Mutations in a nanobody designed against RlpA

The target, a probable endolytic peptidoglycan transglycosylase RlpA from Chitinophaga, has this sequence: MLTGKAGREHTGDEVTVVVPEKKKETGARGVASYYADKFNGRLTANGEVFSNSKMTAAHNTLPLGTYVKVTNLRNGHSVIVRITDRLHRENTRIIDLTKAAARKLGFLTRGLTRVRVETI

The starting binder, a 119-residue nanobody, has this sequence: EVQLVESGGGLVQPGGSLRLSCAASGRTSSLSGIGWFRQAPGQEREFVALIMLSGSTADYSDSAKGRFTISRDNAKNTVYLQMNSLKPEDTGVYFCAAMGKDTRGYEYWGQGTQVTVSS

The predicted pose of the binder on its target:
Amino acid sequence: MLTGKAGREHTGDEVTVVVPEKKKETGARGVASYYADKFNGRLTANGEVFSNSKMTAAHNTLPLGTYVKVTNLRNGHSVIVRITDRLHRENTRIIDLTKAAARKLGFLTRGLTRVRVETI
Amino acid sequence: EVQLVESGGGLVQPGGSLRLSCAASGRTSSLSGIGWFRQAPGQEREFVALIMLSGSTADYSDSAKGRFTISRDNAKNTVYLQMNSLKPEDTGVYFCAAMGKDTRGYEYWGQGTQVTVSS
Repeated sequence: MLTGKAGREHTGDEVTVVVPEKKKETGARGVASYYADKFNGRLTANGEVFSNSKMTAAHNTLPLGTYVKVTNLRNGHSVIVRITDRLHRENTRIIDLTKAAARKLGFLTRGLTRVRVETI
Repeated sequence: EVQLVESGGGLVQPGGSLRLSCAASGRTSSLSGIGWFRQAPGQEREFVALIMLSGSTADYSDSAKGRFTISRDNAKNTVYLQMNSLKPEDTGVYFCAAMGKDTRGYEYWGQGTQVTVSS
């Protein structure tokens, strides 16, 4: 049932949840980059084997396993990726994506773009 | 350039406890996180826990939650894994691993310490 109405349905944010998902948190903004191919085959922070062909990402604070919607603010495109890895804390980037995700977001050639990251 | 040395493994009965230590030396100021993995014979290396050094955020596998605690000594380059309520399924070689400053994933690995949980 999805009644919700409200555009979504049953899990999470609103229905009966005592605390809605910071719906206003809205999404942190920052710069995204993507992994070099030399990282293929390494274990990510949560122990999965990394591949630039998957739809995954590194983020410093969201729980490992979280799905996020990443929107490229330059062109409006969005993808969904799963957080499997961590970034070094001295980062100037909010998220590092696989090349597959960066290609779908349309910034593979440019190397970097500004994004909004929202938990799902 | 970074060395990781695990210690604290051993033989323990089911229900028992062990505390593993991971001592880091070398250019440790470049490390951003230290984690633990384990590997049973014939199995792939499995994530157990991770602590990020700058924020002290900890992540645990499902099998570790509620029984294991990862912690660090702020003044030393040492990370601990306290393992309680041990089960035979926890048997394996436990490795610590470290994330470097400019790399993704785990760049440095220790040689491992054996944990055996058996009657």

The site is mostly loops and strands. It takes in the target's R42 to G47, the region around N60 and L64, and D85 to E90, along with Y35, F39, R93 and D96. Residues are numbered sequentially along each chain, without an antibody numbering scheme.

All structures and binding outcomes here are computed, not measured. Each candidate is made by mutating the best binder so far, called the reference, and is compared with it.

1. Which is predicted to bind more tightly, the D59→V candidate or the reference? The reference, by a wide margin. In the binder's CDR2, D59 rests against the target's L64 and forms a salt bridge with R86. Valine is hydrophobic and cannot pair with arginine, which may be why the candidate cannot be placed reliably on the target.

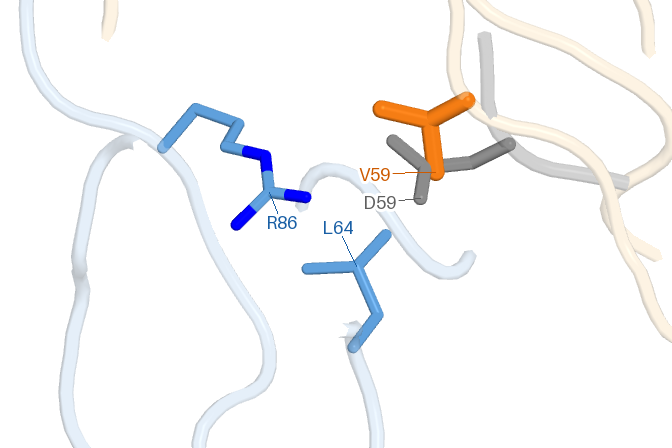
D59→V beside the target's L64 and R86, with the old side chain gray, the new one orange and target residues blue. In every panel, a dashed line is a polar contact in that particular model; the text goes by what most predictions agree on, which may be fewer bonds.

2. Would dropping S54→G from the panel mean missing a better binder? No, it is predicted to bind about the same. S54 in CDR2 lies against the target's R89, whereas glycine, with no side chain, only grazes it. That contact seems to contribute little, and the reference keeps its serine.

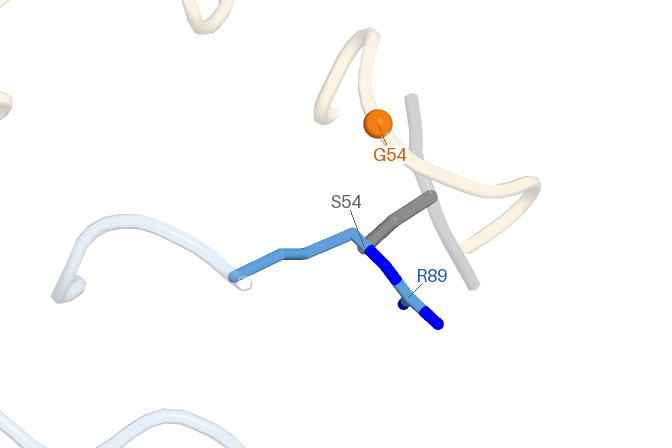
S54→G with the target's R89.

3. Which way does binding move with M52→V and D59→Y together? Sharply downward, in the prediction. Both CDR2 residues originally meet the target's R86, methionine by packing and aspartate by charge. With both replaced, no dependable binding mode emerges. Disturbing the surroundings of R86 is a plausible cause, but this candidate cannot apportion the loss between its mutations.

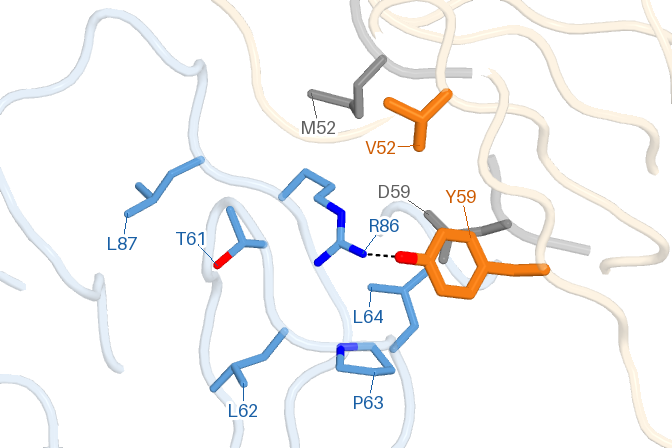
M52→V and D59→Y with the target's T61 to L64, R86 and L87.

4. Is M99→D an improvement over the reference? No, it is predicted to be a large step backward. M99 in CDR3 packs against the target's A45, while the aspartate candidate has no trustworthy placement. The shorter side chain may give up that packing, and it would bring a negative charge near the target's acidic D85.

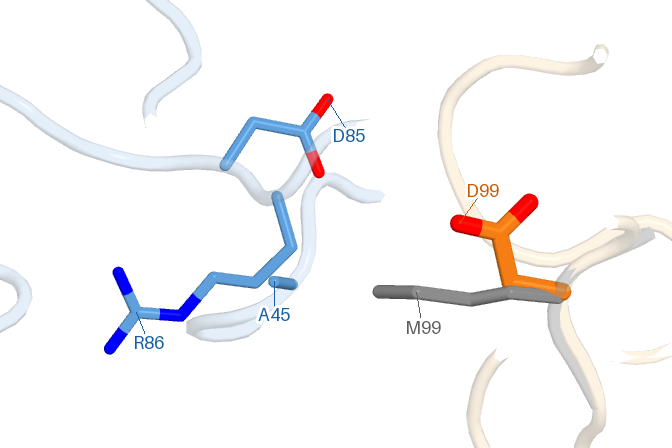
M99→D, laid onto the earlier design's pose, with the target's A45, D85 and R86.

5. How does D59→N change binding to the target? It erodes predicted binding. Asparagine is nearly the same size and shape as aspartate and still touches the target's L64, but the salt bridge with R86 is gone. This close comparison suggests that the negative charge itself matters at position 59.

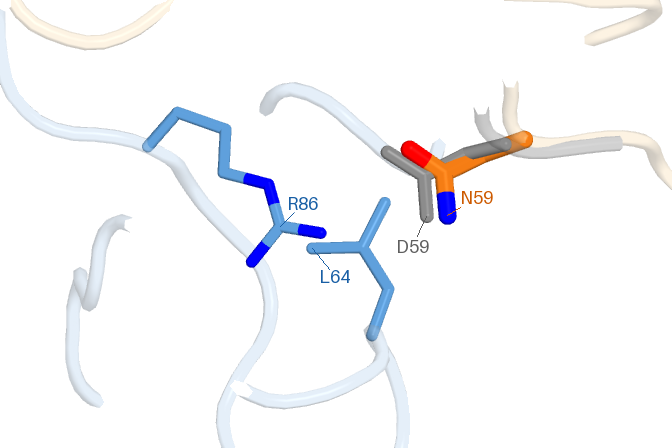
D59→N with the target's L64 and R86.

6. Is combining S30→N with D59→Y a good idea or a bad one for binding? A bad one, as predicted affinity drops steeply. S30 in CDR1 has no steady contact with the target, whereas D59 supplies the salt bridge to the target's R86. The candidate's position on the target is uncertain. Suspicion falls on the tyrosine, although this pair does not isolate it.

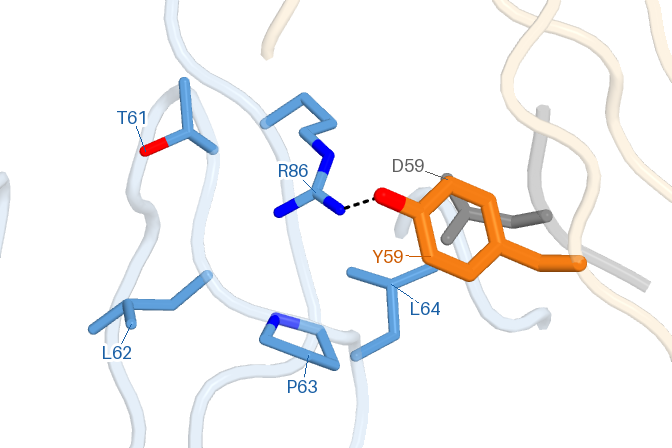
D59→Y with the target's T61 to L64 and R86.

7. Between the R104→E candidate and the reference, which should bind more tightly? The reference is predicted to be far stronger. R104 in CDR3 lies against the target's aromatic Y35 and F39 and forms a salt bridge with D96. It is also close to the target's R93, so an acid might look attractive here, yet glutamate yields no reliable complex. The aromatic packing and the pairing with D96 apparently outweigh any repulsion from R93.

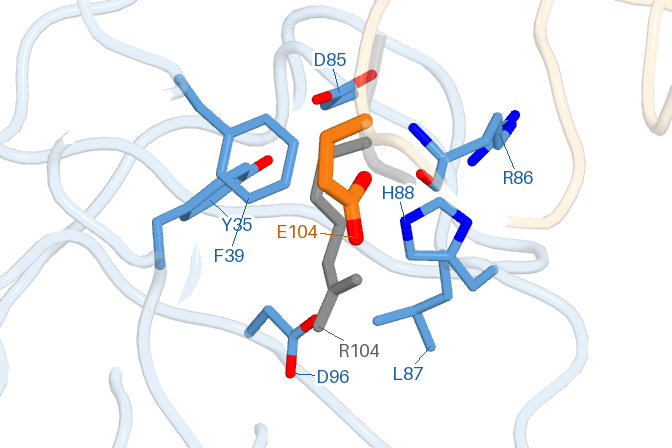
R104→E with the target's Y35, F39, D85 to H88 and D96.

8. Would leaving out Y106→V mean passing over a better binder? No, its predicted binding is about level with the reference. Y106 in CDR3 covers the target's L43, T44 and A45 and hydrogen bonds to the backbone of A45. Valine gives up those contacts but keeps a backbone-to-backbone hydrogen bond with L43. Elsewhere, the binder's F47 gains contact with the target's L64, and S54 leaves R89. The main chain may matter more here than the ring, or the changes may offset one another. Tyrosine stays.

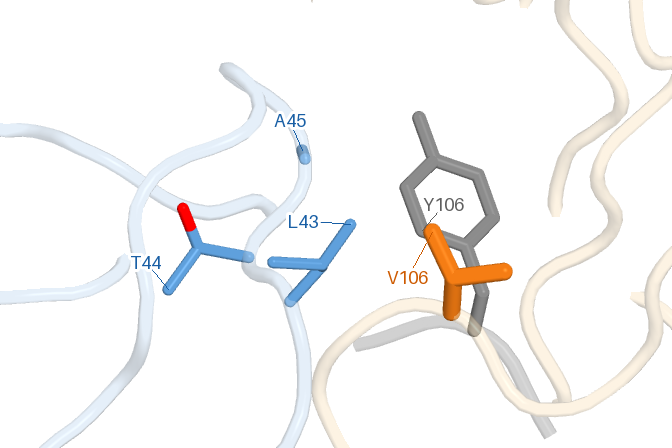
Y106→V with the target's L43, T44 and A45.

9. In which direction does D59→Y alone move binding? Far downward, according to the model. A bulky, neutral ring replaces the small acid that touches the target's L64 and pairs with R86, and no convincing pose results. This mutation is enough to account for the losses in candidates 3 and 6, though that does not show their other mutations to be harmless.

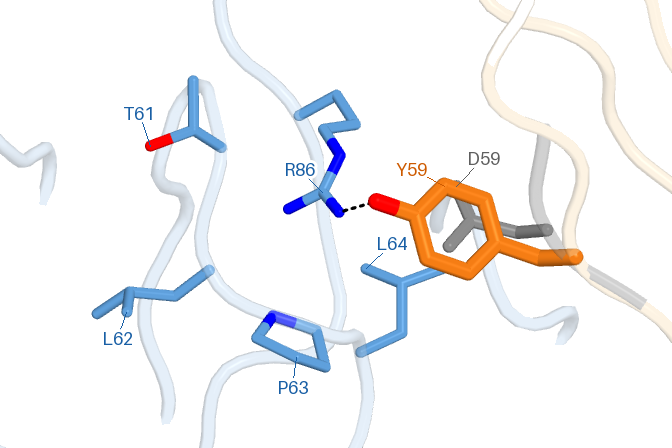
D59→Y with the target's T61, L62, P63, L64 and R86.

10. Does G105→K improve on the reference? No, predicted binding falls a long way. G105 in CDR3 only brushes the target's L43, T44 and D85, and with lysine the binder finds no secure placement. A long, positive side chain may be hard to accommodate near the target's R42, but without a reliable structure that remains a guess.

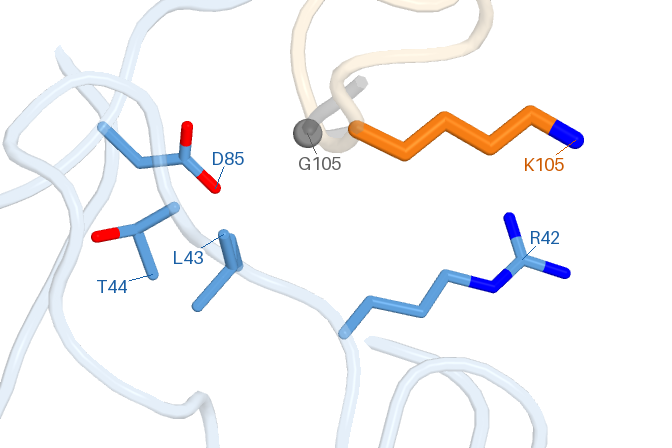
G105→K with the target's R42, L43, T44 and D85.

11. What does M52→Y do to binding? It leaves predicted binding much as it is. Tyrosine packs against the target's R86 just as methionine does, although the binder's S54 loses touch with R89. Either large side chain seems able to cover the arginine, and methionine is retained.

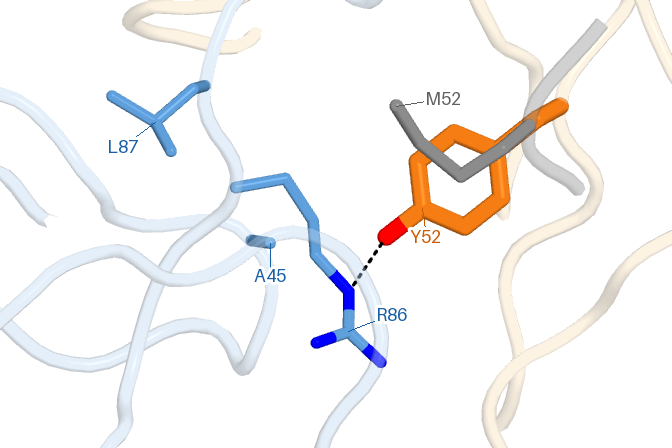
M52→Y with the target's A45, R86 and L87.

12. Is M99→K a good or a bad idea for binding? A good one, since predicted affinity rises. Lysine keeps methionine's packing against the target's A45 and adds a salt bridge with D85. The binder's L50 also gains contact with the target's R86, and S54 moves from R89 to H88. A long side chain with a positive tip appears to suit this spot, consistent with the loss seen for aspartate. This candidate becomes the reference.

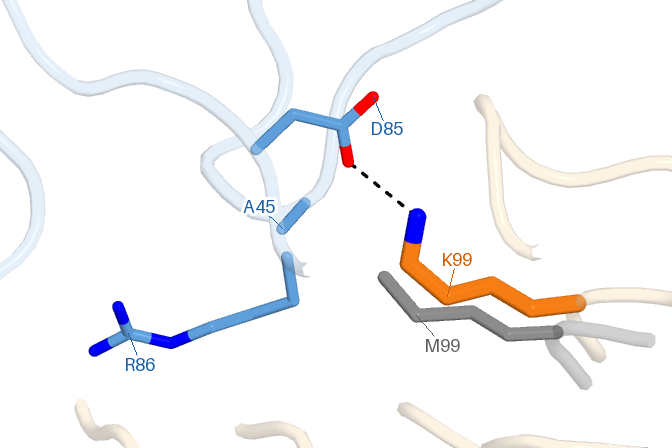
M99→K with the target's A45, D85 and R86.

13. Which binds more tightly, the M52→V candidate or the new reference? The reference, and the predicted gap is large. M52 lies against the target's R86, but with valine the complex cannot be modelled with confidence. Since tyrosine is tolerated, a reasonable inference is that this position needs reach, which a short, branched side chain lacks.

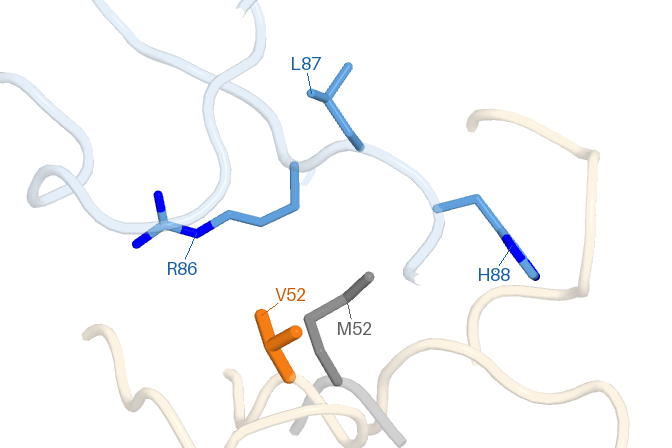
M52→V with the target's R86, L87 and H88.

14. If the candidate with L50→Y and G105→D were dropped, would a better binder be missed? Yes, it is predicted to bind better. In CDR2, Y50 packs against the target's A45 and R86, as leucine does. In the reference, the backbone of G105 hydrogen bonds to the target's D85. D105 instead lies against R42 and hydrogen bonds to the backbone of L43. An acid may suit this neighborhood better than lysine does.

The pose also shifts. The binder's M52 and T57 reach the target's N60, and S54 returns from H88 to R89, while framework residues F37 and F47 lose contact with the target's L43 and A45, respectively. Neither mutation can be credited alone, and both pass into the new reference.

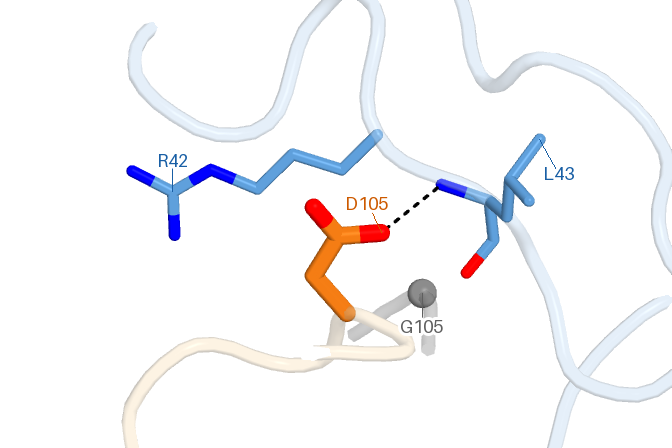
G105→D with the target's R42 and L43, with the old binder laid onto the new pose.

15. Which way does binding go with K99→Q? Downward, in the prediction. In the reference, K99 packs against the target's T44 and A45, hydrogen bonds to the backbone of L43 and pairs with D85. Glutamine keeps only the A45 contact and turns to pack against and hydrogen bond with H88. The binder's R104 also picks up H88, while K101 loses it and S54 loses R89. The new contacts apparently cannot make up for the lost ones, notably the salt bridge, so lysine stays.

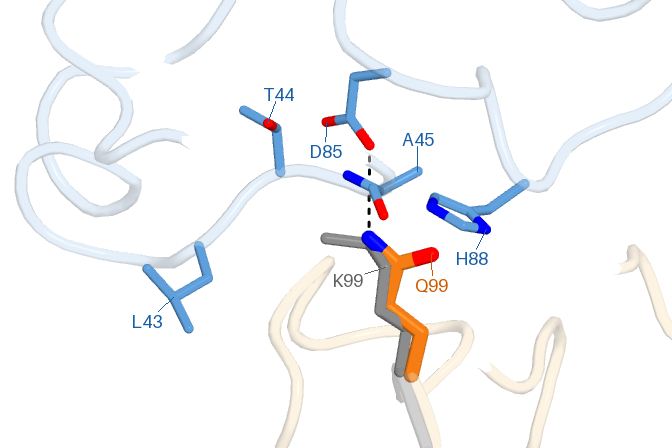
K99→Q with the target's L43, T44, A45, D85 and H88.

16. Is D102→E an improvement over the reference? Yes, it is predicted to bind better. The mutation lengthens a CDR3 side chain by one carbon and keeps its charge. Both residues make only glancing contact with the target's F39, so the contacts do not explain the gain. The mutation is carried forward.

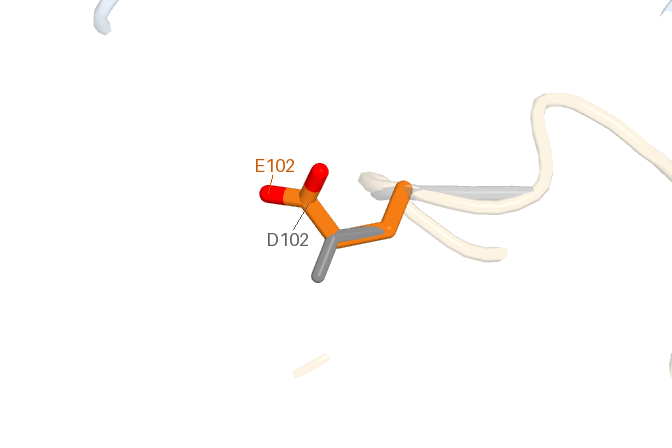
D102→E, with no target residue close enough to be drawn.

The best design overall carries L50→Y, M99→K, D102→E and G105→D. It is predicted to bind far better than the starting nanobody, and its interface is modelled with confidence.

Its sequence is: EVQLVESGGGLVQPGGSLRLSCAASGRTSSLSGIGWFRQAPGQEREFVAYIMLSGSTADYSDSAKGRFTISRDNAKNTVYLQMNSLKPEDTGVYFCAAKGKETRDYEYWGQGTQVTVSS

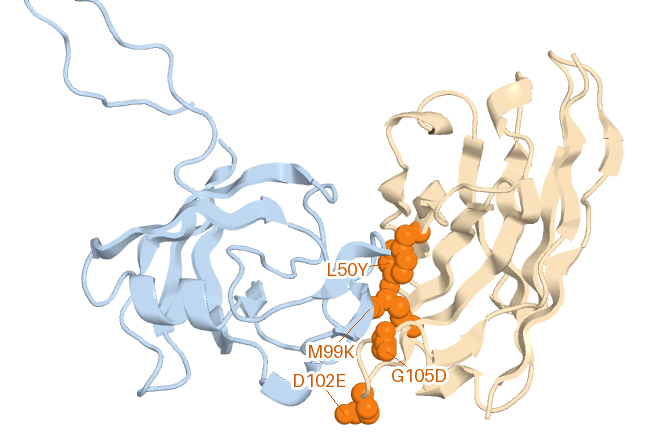
The whole final complex, with the target pale blue, the binder pale orange and the side chains that differ from the start as orange spheres.

For this target, the predictions favor a binder with three well-placed charges. An aspartate at binder position 59 pairs with the target's R86. A lysine at 99 reaches the target's D85 while packing against A45. An arginine at 104 pairs with the target's D96 and lies against Y35 and F39.

Around these, the predictions favor a long or large side chain at binder position 52, either methionine or tyrosine, to cover the target's R86. Tyrosine at 50 and aspartate at 105 are favored as a pair, and glutamate at 102 is favored for reasons that remain unclear. Positions 54 and 106 look more forgiving, accepting glycine and valine respectively, with the backbone bond from 106 to the target's L43 preserved.

The changes to avoid, on these predictions, are removing the charge at 59, putting aspartate or glutamine at 99, reversing the charge at 104, shortening 52 to valine and placing lysine at 105.